# Shaping a nanobody against heat shock protein HslJ

The target is heat shock protein HslJ from Enterobacteriaceae: MSSGKVSVKREQLEHHRFVLESVNGKTVTGPELSFGEDMMVSGKMCNQFTGEGKLSDGELKVKNLAMTRMMCADPQLNALDGTLSELFSKGAQVDLTANQLTLATAETTLMYKLADLAH

The starting binder is a nanobody, numbered sequentially rather than by an antibody scheme: QVQLQESGGGLVQAGGSLRLSCAASGRTSSISVVGWFRKAPGKEREFVAAIDLDGDDIYYADSVKGRFAFSRDNAKNTVYLQMNSLKPEDTAVYYCVANVDYKTPDGTVIFKDYWGQGTQVTVSS

Structure prediction before any mutation:
């Protein structure tokens, strides 16, 4: 019988910056995700985004997501705006190790590496 | 929810011109950016041009600046790509792409991309 895992707490995410390493196992370079005061979310895929994070029982949803509106030259990054917005809307399961953040839904797994502290 | 229909592709001699059209239908009020990508054999898809429909900002890939001109007709929900001084390197399937955003009831904005079927442009030397 596995012991119940302790859900990730907001204090473990706040004020940290993460750099995306892969989407469903495929390497990606450039996207970032940061958590600030009160679980404010910011970062980029193709477009820069901000939103209000809500962490509950190991699930992250983001409300009031706002993004810049550009069509990026890299079509992989352009598609990731949609992927991220859907993940944030559905709610993603959050797993955090010492230096790796995973956000997952049934369709999508985003793996981030801890970069440095975010303010 | 958005359908895109390209037209205007074809065969043209180098130095010639073509005008591509992309007509949008469906929930067109949700479209925030419309643009063109192209895919040549043996190459990755590459960006060509786009317009931000809210701000009328038009931007181009360096390889087509000065030769291609983007325009739109809001009454017809149609955008155009005038392609002048065509080169064999411009040979590709050209895709119209629309970025759509909409807000869920909880206030989250969802982005989705819609692609047309593509139109072949062939530039002979």
């Amino acid at each position: 019988m596995s012991s119940g895992k302790v859900s990730v707490k907001r204090e473990q995410l706040e004020h940290h910056r993460f750099v995306l390493e892969s989407v469903n196992g495929k390497t990606v370079t450039g996207p970032e995700l940061s958590f600030g005061e009160d679980m404010m979310v910011s970062g980029k895929m193709c477009n820069q985004f901000t939103g209000e994070g809500k962490l509950s029982d190991g699930e992250l949803k983001v409300k009031n997501l706002a993004m810049t509106r550009m069509m990026c030259a890299d079509p992989q990054l352009n598609a990731l705006d949609g992927t991220l917005s859907e993940l944030f809307s559905k709610g993603a399961q959050v797993d955090l190790t010492a230096n790796q953040l995973t956000l997952a839904t049934a369709e999508t797994t985003l793996m981030y590496k801890l970069a440095d502290l975010a303010h | 929810q958005v359908q895109l229909q390209e037209s205007g592709g074809g065969l043209v001699q180098a130095g010639g011109s073509l005008r591509l059209s992309c007509a949008a239908s469906g929930r067109t009020s949700s479209i925030s950016v419309v643009g063109w990508f192209r895919k040549a054999p043996g190459k990755e898809r590459e960006f060509v041009a786009a317009i931000d429909l809210d701000g009328d900002d038009i931007y181009y890939a360096d390889s087509v600046k000065g030769r291609f001109a983007f325009s739109r007709d809001n009454a017809k929900n149609t955008v155009y790509l005038q392609m002048n001084s065509l080169k064999p390197e411009d040979t590709a399937v050209y895709y119209c792409v629309a970025n759509v955003d909409y807000k869920t009831p909880d206030g989250t904005v969802i982005f989705k991309d819609y692609w047309g079927q593509g139109t072949q442009v062939t530039v002979s030397s």

All structures and binding effects described here are computed, not measured.

## Threonine in place of Asp113

Does threonine in place of Asp113, in the binder's CDR3 loop, reduce affinity for the target? Yes, predicted affinity seems to decrease. The aspartate only grazes the target's helical residues Asn78 and Ala79, yet the mutant cannot be placed reliably on the target. Such light contact does not explain the loss, though a β-branched threonine may disturb the loop's shape. Asp113 stays.

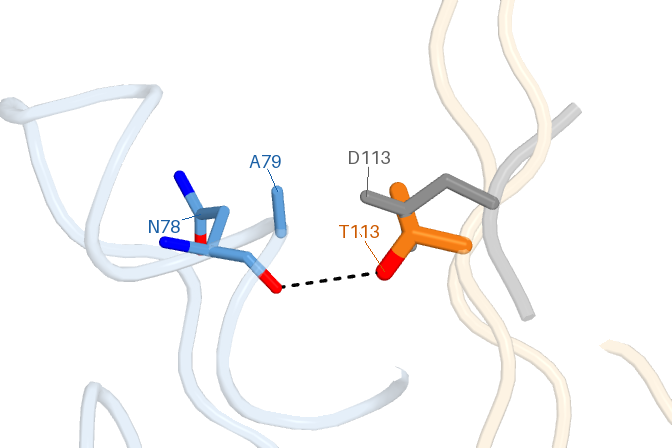
Threonine (orange) in place of Asp113 (gray), with the target's Asn78 and Ala79 (blue). Here and below, any dashes link polar atoms that lie close in one sampled model; the text goes by what most predictions agree on, which may be fewer bonds.

## Asparagine in place of Thr108

How does asparagine in place of Thr108, in CDR3, alter the interaction with the target? The modelled interaction is enhanced. Threonine hydrogen-bonds to the backbone of the target's Val62 and rests against Leu65 and Ser89. Asparagine gives up that packing but bonds to the target backbone at both Val62 and Asn64. Its amide, both donor and acceptor, probably suits this exposed stretch of main chain. The mutant becomes the best design so far.

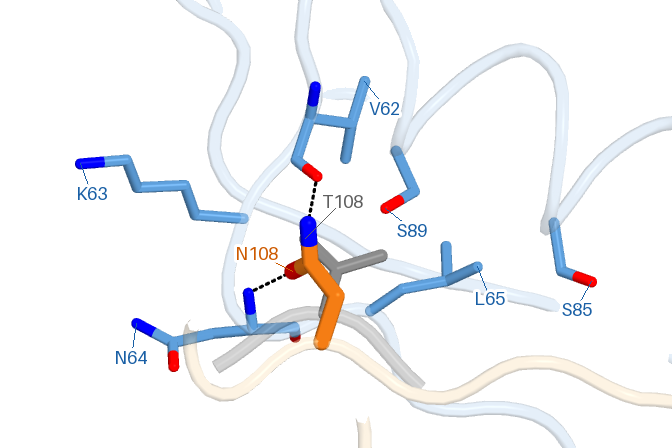
Asparagine in place of Thr108, with the target's Val62, Asn64, Leu65 and Ser89.

## Glutamate in place of Asp52, tyrosine in place of Phe111

Would you expect glutamate in place of Asp52 (CDR2), together with tyrosine in place of Phe111 (CDR3), to destabilise the complex? No, the complex is predicted to be stabilised. Tyrosine keeps phenylalanine's contacts with the target's Met67 and Ser85, adding a hydrogen bond to the Met67 backbone and packing against Asp81. Glutamate, like aspartate, brushes the target's Arg69, and also just reaches Met70. This mutant alone cannot show which substitution matters. Both are carried forward.

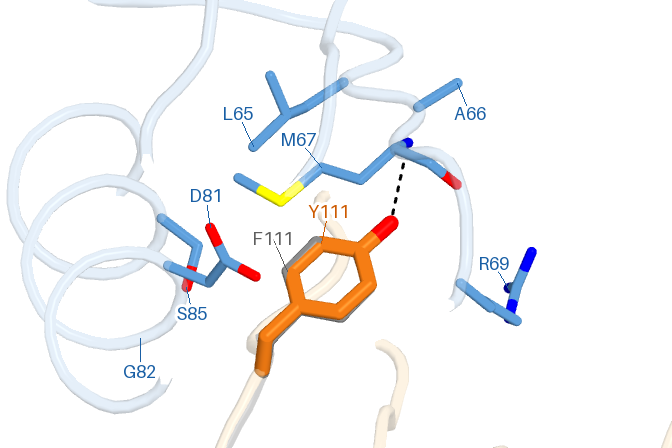
Tyrosine in place of Phe111, with the target's Met67, Asp81 and Ser85.

## Lysine in place of Asn99

Is lysine in place of Asn99, in CDR3, expected to increase affinity? Yes, an increase is expected. Asparagine hydrogen-bonds to the backbone of the target's Met70. Lysine instead lies against the target's Met71, bonds to the Asn78 backbone and forms a salt bridge with Asp81. Its hydrocarbon stem and charged tip seem to match a site with both greasy and acidic parts. The binder's Trp115 loses touch with the target's Pro75, but Lys99 is kept.

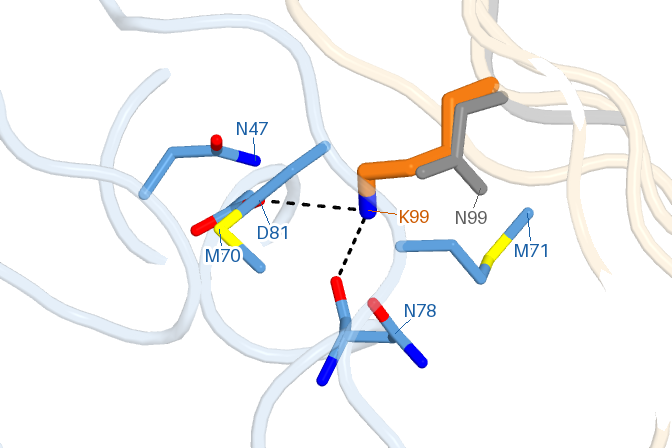
Lysine in place of Asn99, with the target's Met70, Met71, Asn78 and Asp81.

## Proline in place of Val109

Does proline in place of Val109, in CDR3, reduce affinity? Yes, computed affinity seems to fall. Valine only skims the target's Leu65 and Ser85, whereas proline packs against Leu65 and makes a backbone hydrogen bond to Ser85. These closer contacts do not account for the result. Proline's rigid ring and missing backbone NH may suit the loop poorly. Val109 remains.

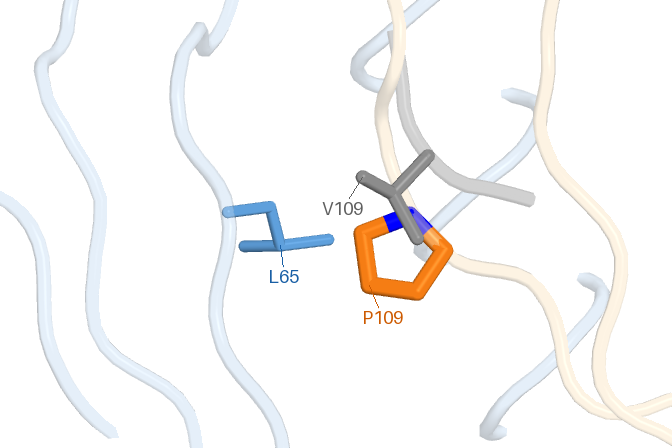
Proline in place of Val109, with the target's Leu65.

## Glutamate in place of Asp54

What does glutamate in place of Asp54, in CDR2, do to the interaction? It is predicted to enhance it. In the best design so far, aspartate hardly reaches the target's Arg69, while glutamate, a carbon longer, forms a salt bridge with it. Hydrogen bonds also appear from the binder's Lys99, Lys103 and Asp106 to the target's Asn78, Asn64 and Lys63 respectively, so reach may be only part of the reason. Glu54 is carried forward.

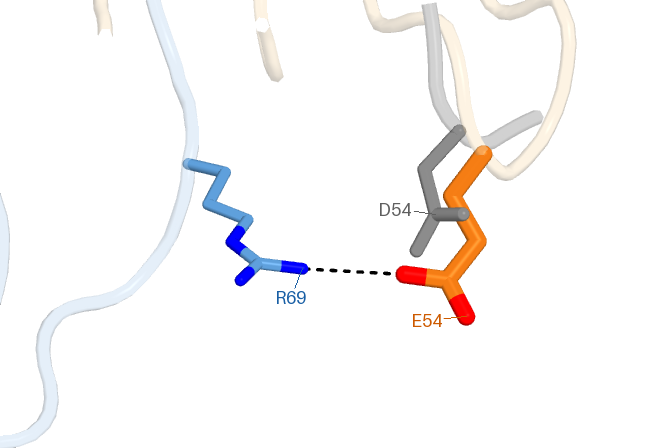
Glutamate in place of Asp54, with the target's Arg69.

## Valine in place of Ser32, proline in place of Gly107

Would you expect valine in place of Ser32 (CDR1) and proline in place of Gly107 (CDR3) to destabilise the complex? Yes, the modelled complex is greatly destabilised. Serine rests on the target's Arg69, and glycine pairs backbone to backbone with the target's Asn64. The mutant has no dependable bound arrangement. Proline could well disrupt that pairing, but its effect cannot be separated from valine's. Neither is kept.

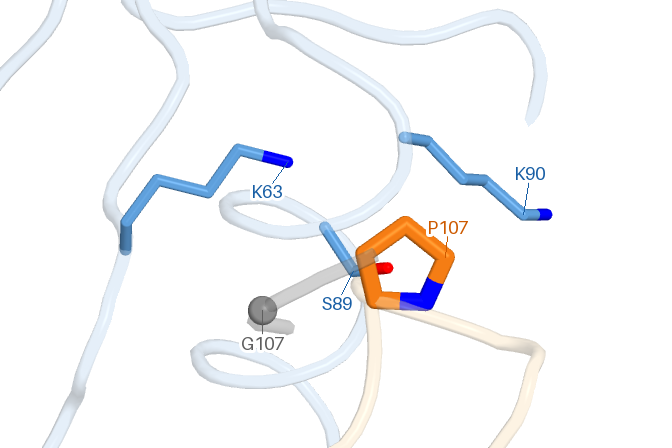
Proline in place of Gly107, laid onto the earlier design's pose, with the target's Lys63, Ser89 and Lys90.

## Aspartate in place of Glu52

Is aspartate in place of Glu52, restoring the original CDR2 residue, expected to increase affinity? No, a decrease is expected. Glutamate by now packs against the target's Arg69 and Met70, while aspartate makes only glancing contact with Arg69. Since the charge is unchanged, length appears to be what counts. Glu52 stays.

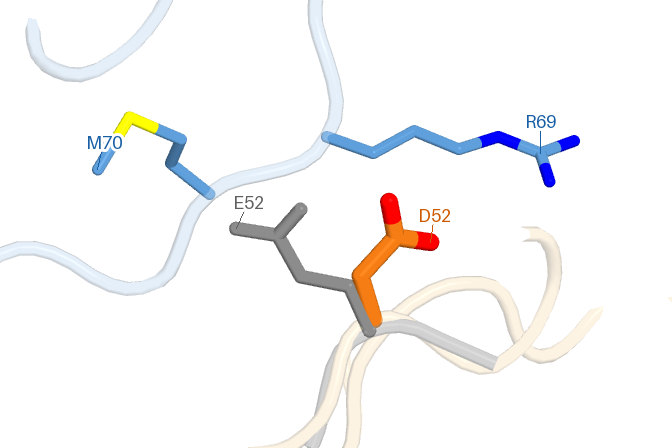
Aspartate in place of Glu52, with the target's Arg69 and Met70.

## Tryptophan in place of Val33

Does tryptophan in place of Val33, in CDR1, reduce affinity? Yes, predicted affinity seems to drop. Valine nestles against the target's Arg69, Met70 and Met71. Tryptophan still touches the methionines and bonds to the Arg69 backbone, but its bulk apparently displaces its neighbours. The binder's Tyr59 loses its hydrogen bond to the target's Met71, and the binder's Val97 and Glu52 stop packing against Met71 and Arg69 respectively. Val33 is retained.

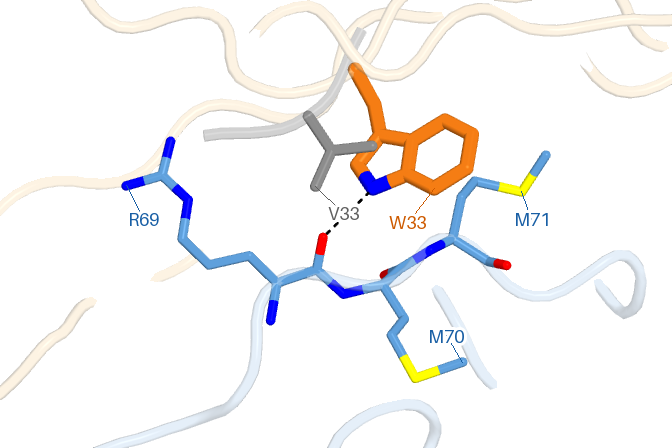
Tryptophan in place of Val33, with the target's Arg69, Met70 and Met71.

## Glutamate in place of Val33, glutamine in place of Glu52

How do glutamate in place of Val33 and glutamine in place of Glu52 alter the interaction? The computed interaction is greatly diminished. Position 33 keeps the target's Met70 and Met71 but loses Arg69, while position 52 trades its packing for a hydrogen bond to the Arg69 backbone. The binder's Phe37 also parts from Met71. A charge pressed against methionines may be costly, although either substitution could be responsible. Both are dropped.

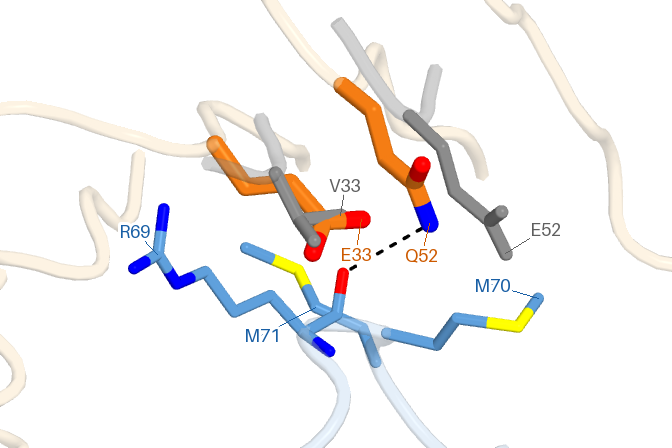
Glutamate in place of Val33 and glutamine in place of Glu52, with the target's Arg69, Met70 and Met71.

## Leucine in place of Ser32

Would you expect leucine in place of Ser32, in CDR1, to destabilise the complex? No, predicted stability stays about the same. Both side chains lean on the target's Arg69. Among other shifts, the binder's Ile110 gains contact with the target's Glu86, and the binder's Asp101 loses its salt bridge to Arg69. Extra hydrophobic bulk seems to bring no net benefit, and Ser32 stays.

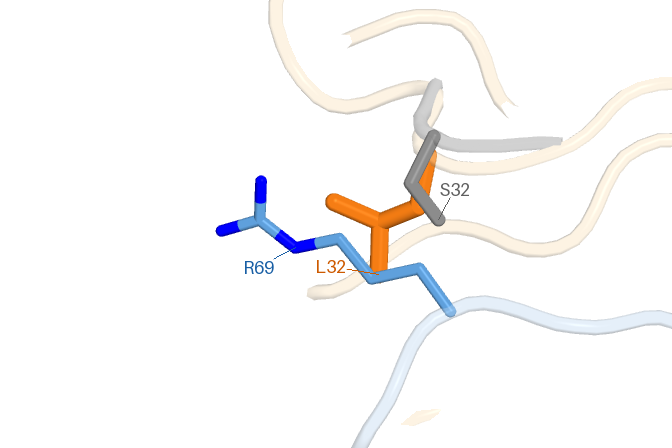
Leucine in place of Ser32, with the target's Arg69.

## Phenylalanine in place of Tyr111

Is phenylalanine in place of Tyr111, restoring the original CDR3 residue, expected to increase affinity? No, little change is expected. The hydrogen bond to the target's Met67 backbone goes, as does packing against Leu65 and Ala66, but the ring still meets Met67 and now touches Arg69 and Asp81. The hydroxyl therefore looks dispensable, which suggests that the binder's Glu52 contributes more to their earlier joint gain. The best design so far keeps Tyr111.

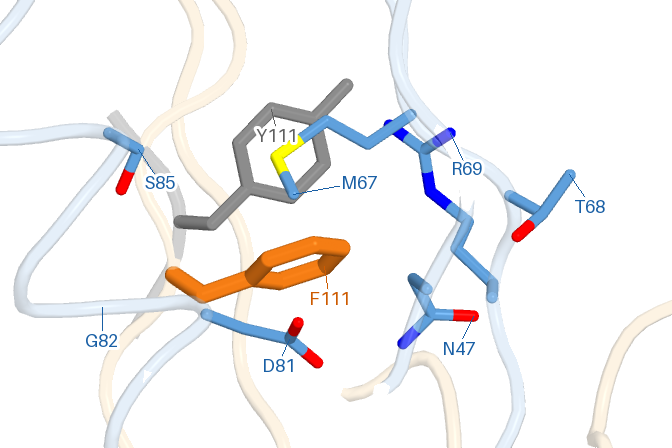
Phenylalanine in place of Tyr111, with the target's Met67, Arg69, Asp81 and Ser85.

## Aspartate in place of Glu52, threonine in place of Asp113

Do aspartate in place of Glu52 and threonine in place of Asp113 together reduce affinity? Yes, modelled affinity seems to fall sharply. Position 52 again loses its packing against the target's Arg69 and Met70, and the binder's Val33 loses those partners too. Threonine merely brushes the target's Asn78. Each substitution is unfavourable when tried alone, so their costs plausibly accumulate. Neither is adopted.

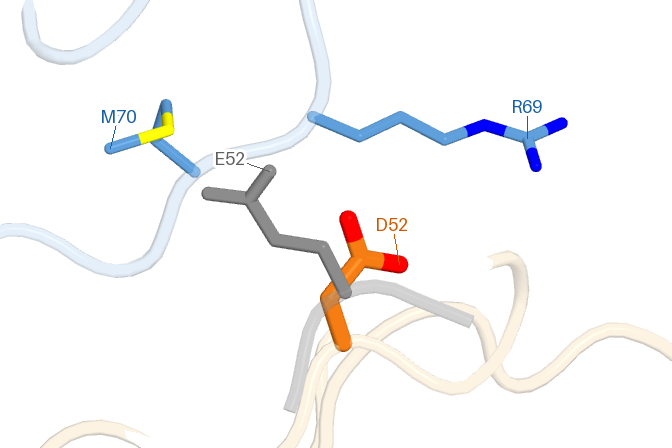
Aspartate in place of Glu52, shown with Arg69 and Met70 of the target.

## Phenylalanine in place of Val97

How does phenylalanine in place of Val97, at the base of CDR3, alter the interaction? The predicted interaction is much diminished. Valine sits against the target's Met71, whereas phenylalanine meets Asn78 instead. The binder's Ser32 and Val33 also lose their hold on the target's Arg69. The ring is probably too large for the space beside Met71 and shifts the surrounding interface. Val97 remains.

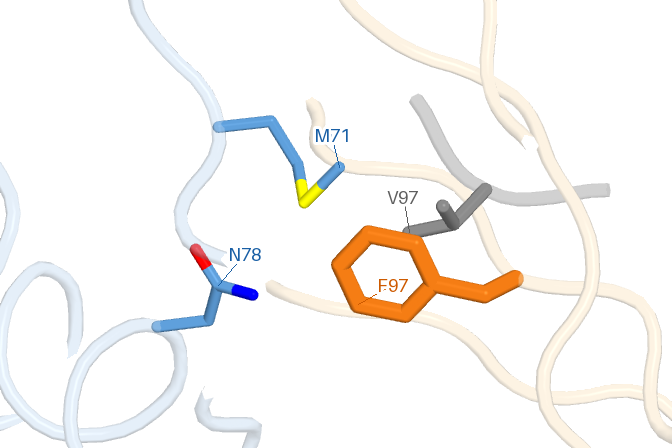
Phenylalanine in place of Val97, with the target's Met71 and Asn78.

## Aspartate in place of Ser32

Would you expect aspartate in place of Ser32, in CDR1, to destabilise the complex? No, computed stability is about the same. Aspartate keeps serine's packing against the target's Arg69 and adds a salt bridge, but the binder's Asp101 loses its own bridge to that arginine. One acidic partner seems simply to replace another, and Ser32 is retained.

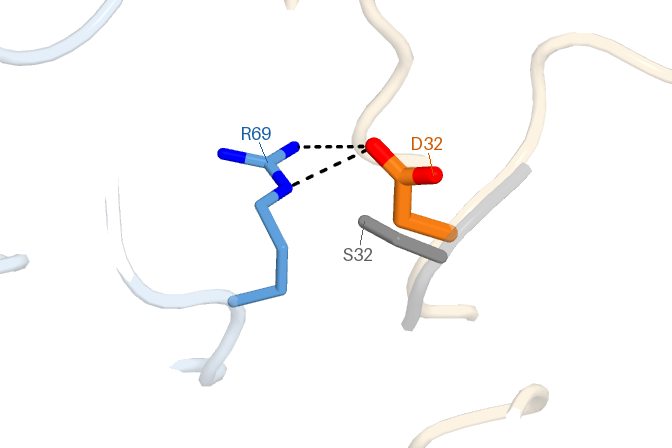
Aspartate in place of Ser32, with the target's Arg69.

## Asparagine in place of Asp101

Is asparagine in place of Asp101, in CDR3, expected to increase affinity? No, it is expected to hold roughly steady. Aspartate forms a salt bridge with the target's Arg69, while the neutral amide makes no lasting contact with the target. The bridge appears expendable, perhaps because the binder's Glu52 and Glu54 already supply negative charge nearby. Asp101 stays.

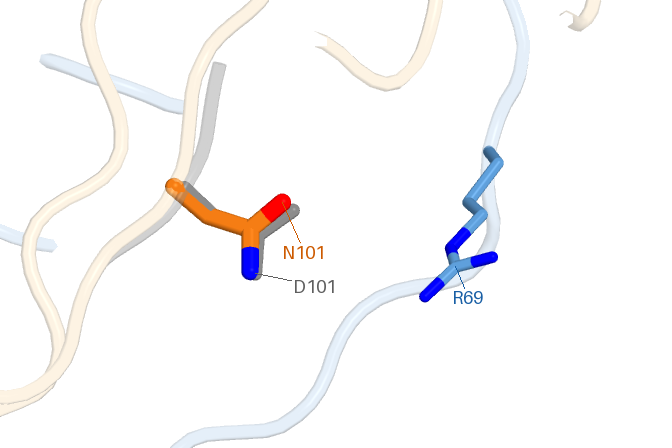
Asparagine in place of Asp101, with the target's Arg69.

## Leucine in place of Gly35

Does leucine in place of Gly35, at the end of CDR1, reduce affinity? Yes, predicted affinity seems to decrease greatly. Glycine lies just within reach of the target's Met71, and with leucine no convincing complex emerges. Having no side chain, glycine probably leaves room for the methionine that leucine would fill. Gly35 is kept.

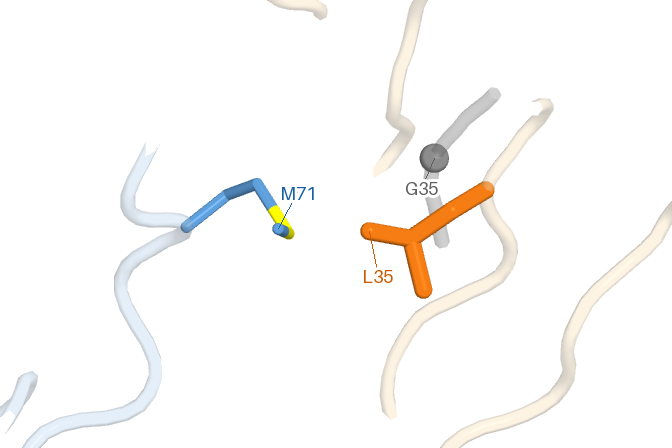
Leucine in place of Gly35, with the target's Met71.

## What HslJ wants from a binder

The best design overall has glutamate in place of both Asp52 and Asp54, lysine in place of Asn99, asparagine in place of Thr108 and tyrosine in place of Phe111. It is predicted to bind far better than the starting nanobody, with a confidently modelled interface.

Its sequence is: QVQLQESGGGLVQAGGSLRLSCAASGRTSSISVVGWFRKAPGKEREFVAAIELEGDDIYYADSVKGRFAFSRDNAKNTVYLQMNSLKPEDTAVYYCVAKVDYKTPDGNVIYKDYWGQGTQVTVSS

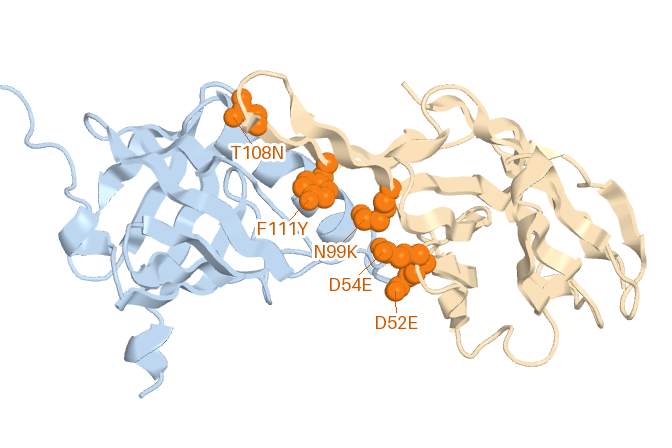
The whole final complex, with the target pale blue, the binder pale orange and the side chains that differ from the start as orange spheres.

The predictions favour a snug, largely hydrophobic pocket for the target's Met71, lined by the binder's Val33, Phe37, Phe47, Ala50, Tyr59 and Val97, with Gly35 apparently leaving space. At its edge, they favour lysine at binder position 99, reaching the target's Asn78 and Asp81.

Around the target's Arg69, they prefer glutamate to the shorter aspartate at binder positions 52 and 54. Position 32 accepts serine, leucine or aspartate, and the charge at 101 seems optional.

Along the target's Val62 to Met67 stretch and the neighbouring helix, they favour a CDR3 that hydrogen-bonds to the target, with backbone pairing at Gly107, asparagine at 108 and either tyrosine or phenylalanine at 111.

They disfavour added bulk at binder positions 33, 35 and 97, proline at 109 and threonine at 113. Proline at 107 and glutamate at 33 are also suspect, although each appears only alongside another substitution.